Scientist: The target is a dirigent-like protein from Nonomuraea: MPAPVNVLAAALVLTAPPAIAPAPAHAAATISCHTSGGAEFSPGVRTVRQDHRVDYFGDERECVDHSDLGIGAARFYADLRDVKLSCLAGDVGRGHGRAMIRWDVRGTPLVSELDVTVTEGAVNTATATGMVVSGPFEGQRFTGHFDTRLLGRTGECSAHPGSDGVRRAPFKGDFSVG

The starting design is a 63-residue minibinder: QLSPFTKKFFKRFYKNYRDRVKDFKKREKDGGFDDEDREFYRDYKKFFKEFFGDFFKELGLDL

This is the structural model for those sequences.
């Protein structure tokens, strides 16, 4: 199984200095964090697909911070509307709303305000994208991936007619800005 | 210092919080809460107060 096809190409690349790109300070992700917390659904999620209002609230830790602000942790809150959900199927929900991230900058709270849209989802997951509209990182893109553990709390979703459905669930995920 | 745009955001989130607290109280009165619901609701209120509390005080809003 000897197939060293790329040996010659690697040697030539090492002899050229890479072009120093102009430094748009935000070409790479400015900050990325892991997040976890809770979600609250209104109405509760059932087997029928319908629109929900969803609050997400969470803490962010283990941030990789390239911003030089010294961000070690953050908290976020999002209020999303028109999120189509069902606990039975991989559902590509649409949703939109507002979010805030409260950053801990060396003990001082600073707040970014965001517009966000849910751009794709599956049974327990969602991708959201957005833009920071004010505060730290204004004008930068937000991207988040969230695992909403609906199936872990779904006994009520399919159990009985007239149940309130799943009104709350934990979530885990990650996001980046920039 | 809060911009007019930021104040609008905080007022919207405050209204949403108040509406959700009303809904939680109604559900609790109607007997629809188990112990996990009570814990989640407590965590929701605590989070909201910690996240927004000083901003709402600056706006003269009470949580």
């Amino acid at each position: 199984m000897p197939a060293p096809v790329n040996v010659l190409a690697a040697a030539l690349v090492l002899t050229a200095p890479p072009a120093i790109a102009p430094a748009p300070a935000h070409a790479a992700a400015t900050i990325s964090c892991h997040t976890s917390g809770g979600a609250e659904f209104s109405p509760g999620v059932r087997t029928v697909r319908q629109d929900h209002r969803v609050d997400y609230f969470g803490d962010e830790r283990e941030c990789v911070d390239h911003s030089d602000l010294g961000i070690g942790a953050a908290r976020f809150y999002a209020d999303l509307r028109d999120v189509k959900l069902s606990c039975l199927a991989g559902d590509v929900g649409r949703g939109h709303g507002r979010a805030m991230i409260r950053w801990d900058v060396r003990g001082t709270p600073l707040v970014s305000e965001l517009d966000v849209t849910v751009t794709e989802g599956a049974v327990n997951t969602a991708t959201a994208t957005g833009m920071v509209v004010s505060g730290p990182f204004e004008g930068q893109r937000f991207t988040g991936h969230f695992d909403t553990r609906l199936l872990g709390r779904t006994g009520e979703c399919s159990a009985h007619p007239g149940s309130d459905g799943v009104r709350r669930a934990p979530f885990k995920g990650d996001f980046s800005v920039g | 210092q809060l911009s007019p745009f930021t104040k609008k955001f905080f007022k919207r989130f405050y209204k949403n919080y108040r509406d959700r607290v009303k809904d939680f109280k109604k559900r609790e009165k109607d007997g629809g809460f188990d112990d996990e619901d009570r814990e989640f609701y407590r965590d929701y209120k605590k989070f909201f107060k910690e996240f927004f509390g000083d901003f709402f005080k600056e706006l003269g809003l009470d949580l």

What is the site like?

Colleague: It is mostly strands, where the target's Phe57, Tyr77 and Met100 lie among charged residues such as Glu40, Asp55, Arg98, Glu113 and Arg168. Every structure and outcome we discuss is a prediction, not a measurement.

Scientist: Call the best design so far the parent. Does swapping the binder's phenylalanine 5 to leucine and phenylalanine 47 to tryptophan tighten binding?

Colleague: No, predicted binding is weaker. The positions lie in helices 1 and 2, respectively, but neither design has a reliable placement on the target, so contacts offer no explanation.

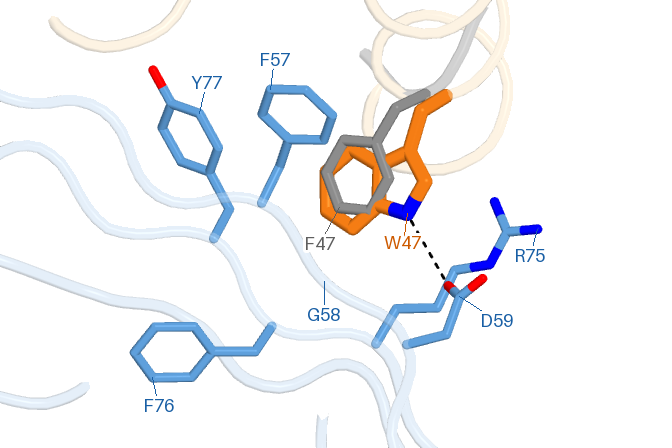
Phenylalanine 47 to tryptophan near target Phe57, Arg75 and Tyr77, with the old side chain gray, the new orange and target residues blue. In every panel, a dashed line is a polar contact in that particular model; only those that persist from model to model count as bonds in the text.

Scientist: I only want swaps that improve binding. Does arginine 12 to glutamate qualify?

Colleague: It qualifies; predicted binding goes up, making this the parent. The binder now takes a definite position, with Glu12 in helix 1 forming a salt bridge to target Arg98. Reversing the charge probably turns repulsion into attraction.

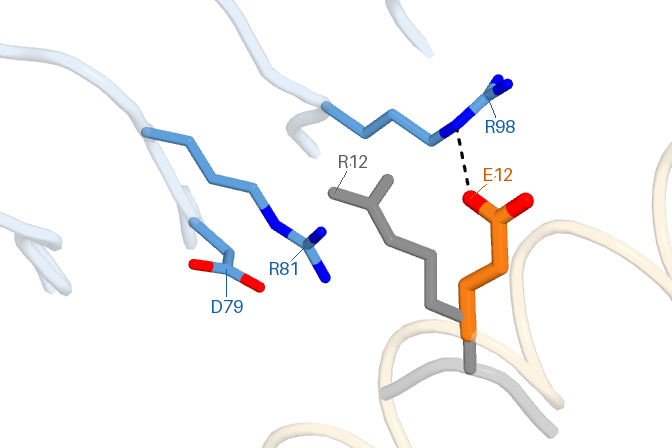
Arginine 12 to glutamate, with target Asp79, Arg81 and Arg98.

Scientist: What follows from phenylalanine 10 to tryptophan with phenylalanine 52 to tyrosine?

Colleague: Modelled binding weakens. Both original rings, one on each helix, rest against target Met100, and binder Phe52 also meets target Tyr77. The candidate has no dependable placement, perhaps because larger, more polar rings fit poorly there.

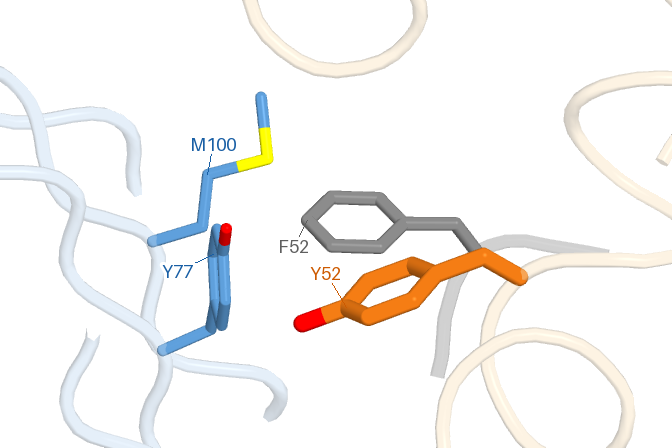
Phenylalanine 52 to tyrosine, overlaid on the parent's pose, with target Tyr77 and Met100.

Scientist: Do phenylalanine 5 to tyrosine and asparagine 16 to glutamine give better affinity?

Colleague: No, poorer predicted affinity. In the parent's first helix, Phe5 touches target Val133, while Asn16 hydrogen-bonds to target Arg53, Asp79 and Arg81. An added hydroxyl or a longer amide could disturb these fits, but the candidate's placement is too uncertain to tell.

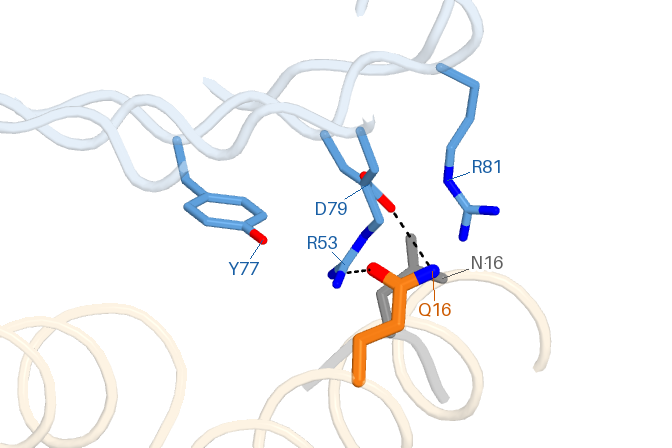
Asparagine 16 to glutamine, with target Arg53, Asp79 and Arg81.

Scientist: Say we swap phenylalanine 47 to valine. Gain, loss, or no real change?

Colleague: A large predicted loss. That helix 2 ring lies against target Phe57, Gly58, Arg75 and Tyr77, and without it no convincing binding arrangement emerges. Valine is probably too short to cover the patch, and it also suits helices less well.

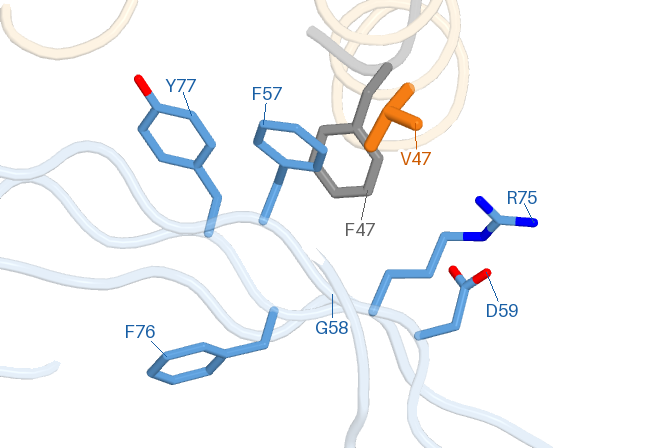
Phenylalanine 47 to valine, with target Phe57, Gly58, Arg75 and Tyr77.

Scientist: With phenylalanine 13 to methionine and aspartate 37 to glutamine, is binding tighter?

Colleague: No, computed binding is essentially unchanged, so the parent stays. In helix 1, methionine keeps the ring's contacts with target Tyr77 and Asp79 but loses Arg98, Ala99 and Met100. In helix 2, glutamine gives up a salt bridge to target Arg168. Binder Glu12 loses its bridge too. New contacts may compensate, including binder Phe5 against target Arg98.

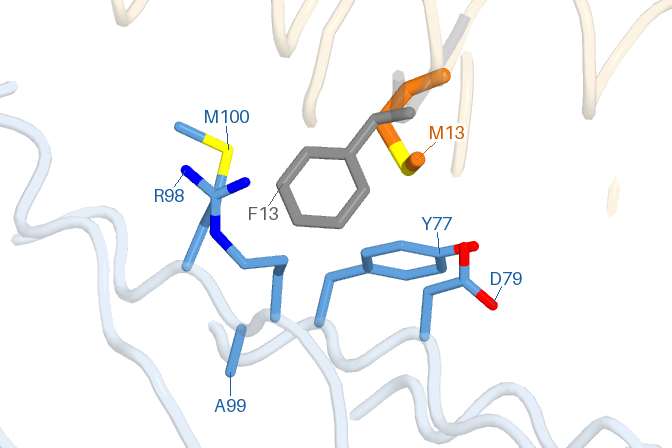
Phenylalanine 13 to methionine, with target Tyr77, Asp79, Arg98 and Met100.

Scientist: Does glutamate 36 to alanine with phenylalanine 40 to glutamine qualify as an improvement?

Colleague: It doesn't; predicted binding goes down. In the parent's second helix, Glu36 pairs with target Arg168, and Phe40 nestles against target Glu40, Phe57 and Arg168. The candidate cannot be placed reliably, and losing either the charge or the ring could be responsible.

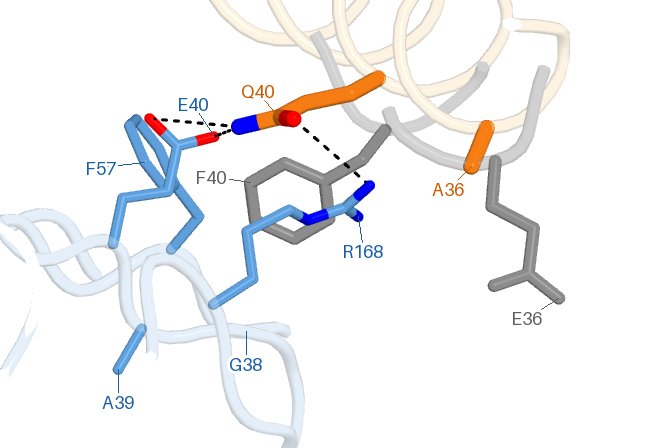
Phenylalanine 40 to glutamine and glutamate 36 to alanine, with target Glu40, Phe57 and Arg168.

Scientist: What consequence do phenylalanine 10 to leucine and aspartate 62 to lysine have?

Colleague: Predicted binding becomes much stronger, and both carry forward. Leu10 touches target Met100 as the ring did, while loop position 62 makes no lasting contact either way. Binder Asn16 trades its hydrogen bond to target Asp79 for bonds to Asp55 and Tyr77. Leucine may let helix 1 settle better, but neither swap can take sole credit.

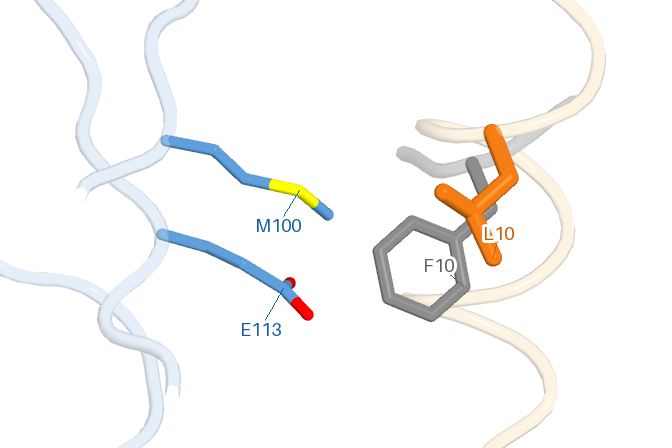
Phenylalanine 10 to leucine, with target Met100 and Glu113.

Scientist: Do arginine 20 to asparagine and phenylalanine 56 to tryptophan improve on this parent's affinity?

Colleague: No, predicted affinity is far poorer. Arg20 in helix 1 forms salt bridges with target Glu40 and Asp55 and bonds to the backbone of target Arg53. Asparagine manages only a hydrogen bond to Asp55, plausibly lacking the reach and charge. Position 56 in helix 2 has no steady contact with either ring, though it could matter indirectly.

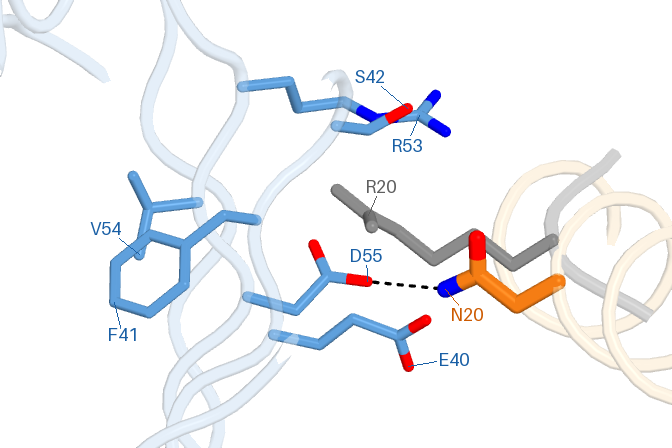
Arginine 20 to asparagine, with target Glu40, Arg53 and Asp55.

Scientist: Suppose we make phenylalanine 5 to glutamate and glutamate 50 to aspartate. Gain or loss?

Colleague: A modelled loss. Binder Phe5 covers target Glu113, Val133 and Ser134, whereas glutamate only grazes Glu113, a fellow acid. Position 50 in helix 2 keeps its salt bridge to target Arg75, so the missing ring is the likelier cause.

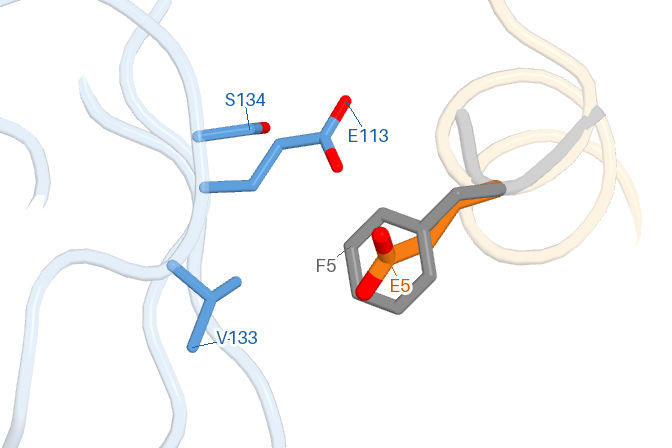
Phenylalanine 5 to glutamate, with target Glu113, Val133 and Ser134.

Scientist: Does arginine 27 to methionine make binding tighter than the parent's?

Colleague: No, it is predicted to be weaker. This helix 1 position still touches target Arg167, and removing the neighboring like charge might seem helpful. However, binder Tyr41 loses its hydrogen bond and packing with target Glu40, which may outweigh that relief.

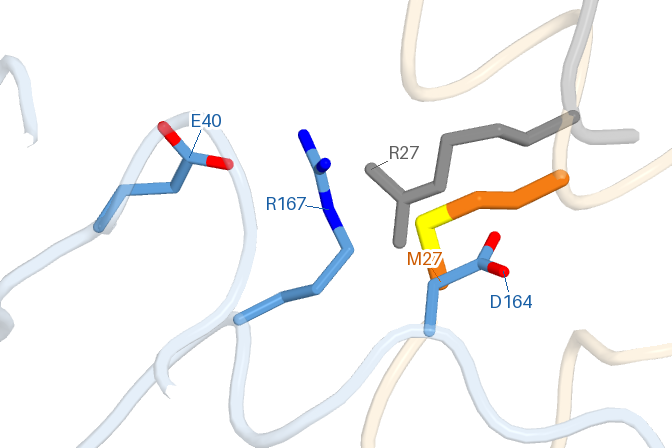
Arginine 27 to methionine, with target Glu40, Asp164 and Arg167.

Scientist: Would arginine 20 to threonine with phenylalanine 52 to leucine earn a place?

Colleague: It wouldn't; expected binding drops sharply, and the binder's placement becomes uncertain. Threonine cannot reproduce arginine's salt bridges to target Glu40 and Asp55, and leucine replaces a ring lying against target Tyr77. Both short, neutral replacements suggest Arg20 matters, although each comes with another swap.

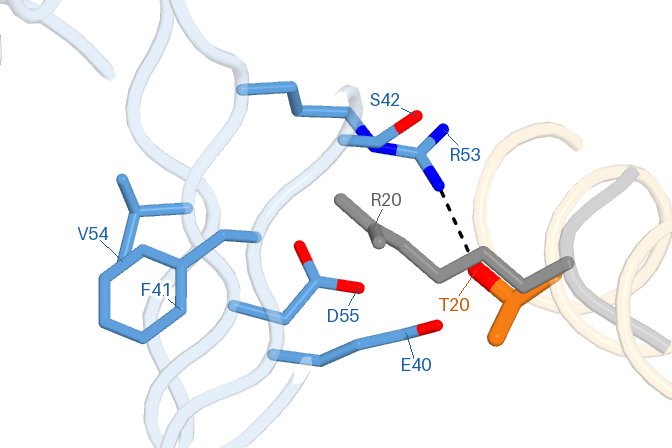
Arginine 20 to threonine, with target Glu40, Arg53 and Asp55.

Scientist: What happens with glutamate 36 to tyrosine and phenylalanine 51 to serine?

Colleague: Computed binding becomes far weaker. Tyrosine touches target Arg168 but forfeits the salt bridge. Phe51 in helix 2 spans target Arg75, Phe76, Tyr77, Met100 and Arg102, while serine retains only Arg75, adding a hydrogen bond there, and the backbone bond to Arg102. Lost nonpolar coverage and lost charge pairing may both contribute.

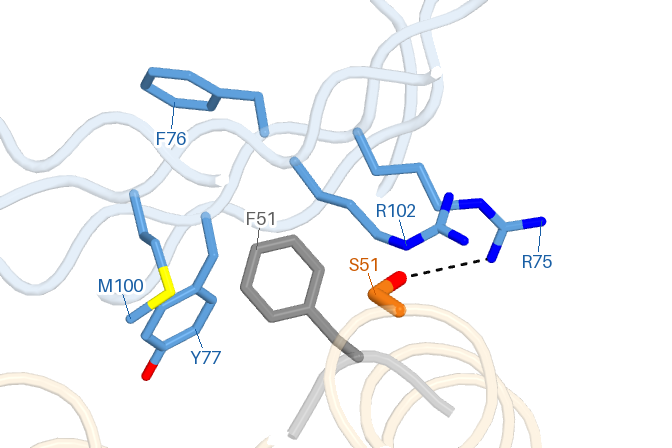
Phenylalanine 51 to serine, with target Arg75, Tyr77, Met100 and Arg102.

Scientist: Is affinity better with threonine 6 to serine and glutamate 28 to arginine?

Colleague: No, it is predicted to be much poorer. Both sit in helix 1. Serine keeps the hydrogen bond to target Glu113 but loses threonine's packing, and position 28 has no persistent contact before or after. Binder Arg20 and Tyr41 also lose contacts with target Glu40. The local changes hardly explain so large a drop.

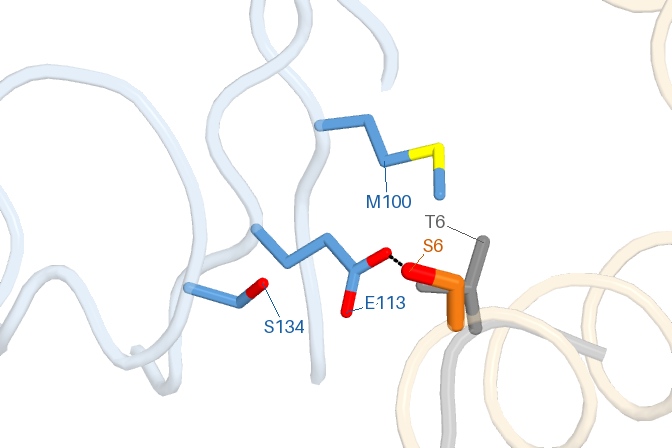
Threonine 6 to serine, with target Met100, Glu113 and Ser134.

Scientist: Say we introduce aspartate 37 to valine and phenylalanine 40 to tyrosine. Which way does binding go?

Colleague: A large predicted loss. Valine touches target Arg168 without aspartate's salt bridge, and binder Asp34 loses its bridge there too. Tyrosine hydrogen-bonds to target Glu40 but gives up packing against it and Gly38. Weaker charge pairing around Arg168 is a plausible cause, though the swaps are not separated.

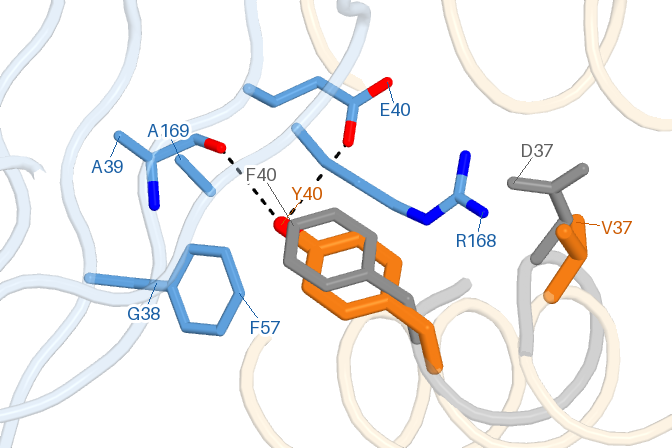
Phenylalanine 40 to tyrosine and aspartate 37 to valine, with target Gly38, Glu40, Phe57 and Arg168.

Scientist: Does a candidate with phenylalanine 9 to arginine and phenylalanine 24 to histidine bind more tightly?

Colleague: Yes, it is predicted to, and it becomes the parent. Phe9 rests on target Arg98, Met100 and Glu113. Arginine there forms salt bridges with target Glu113 and Asp115 and bonds to the Leu114 backbone, despite lying beside Arg98. Further along helix 1, His24 touches and hydrogen-bonds to target Glu40, which phenylalanine scarcely reaches. Both seem to give target acids better partners.

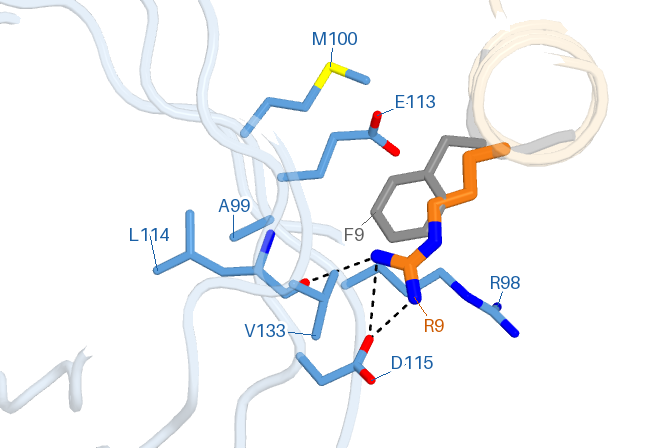
Phenylalanine 9 to arginine, with target Arg98, Glu113, Leu114 and Asp115.

Scientist: On this parent, does arginine 27 to methionine qualify?

Colleague: It doesn't; predicted binding is flat, so arginine stays. Methionine again touches target Arg167 without the like charge, but this time binder Tyr41 keeps its contacts. The swap's cost apparently depends on its surroundings.

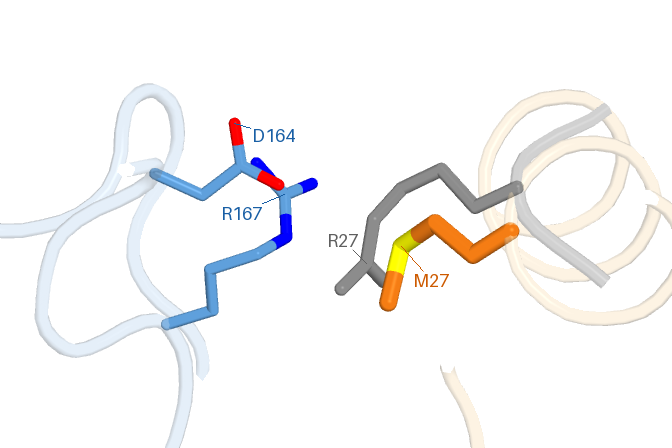
Arginine 27 to methionine, with target Asp164 and Arg167.

Scientist: Which design is best overall?

Colleague: The one carrying phenylalanine 9 to arginine, phenylalanine 10 to leucine, arginine 12 to glutamate, phenylalanine 24 to histidine and aspartate 62 to lysine. It has a confidently modelled interface and far better predicted binding than the start: QLSPFTKKRLKEFYKNYRDRVKDHKKREKDGGFDDEDREFYRDYKKFFKEFFGDFFKELGLKL

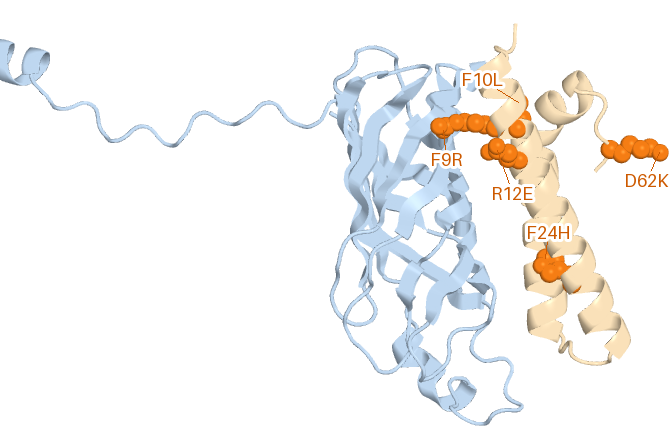
The final complex, with the target pale blue, the binder pale orange and side chains that differ from the start as orange spheres.

Scientist: So what does this target want from a binder?

Colleague: The predictions favor a nonpolar center ringed by matching charges. The binder's Phe40, Phe47 and Phe51, with Leu10 and Phe13, cover the target surface around Phe57, Tyr77 and Met100. The evidence is cleanest for Phe47, while position 13 seems to tolerate methionine. Binder Phe5 adds a ring against target Val133.

Around that center, they favor binder acids facing target arginines: Glu12 for Arg98, and Asp34, Glu36 and Asp37 for Arg168. Target acids suit long cations and hydrogen-bond donors. Binder Arg9 and Thr6 meet target Glu113, binder Arg20, His24 and Tyr41 meet target Glu40, and binder Arg20 and Asn16 meet target Asp55.

They argue against shrinking the rings at binder positions 40, 47 and 51 or making them polar, shortening Arg20, and stripping acids from around target Arg168, though most of that evidence comes from paired swaps. Nor is every like-charge neighbor worth removing, since replacing binder Arg27 with methionine brings no predicted gain in either parent.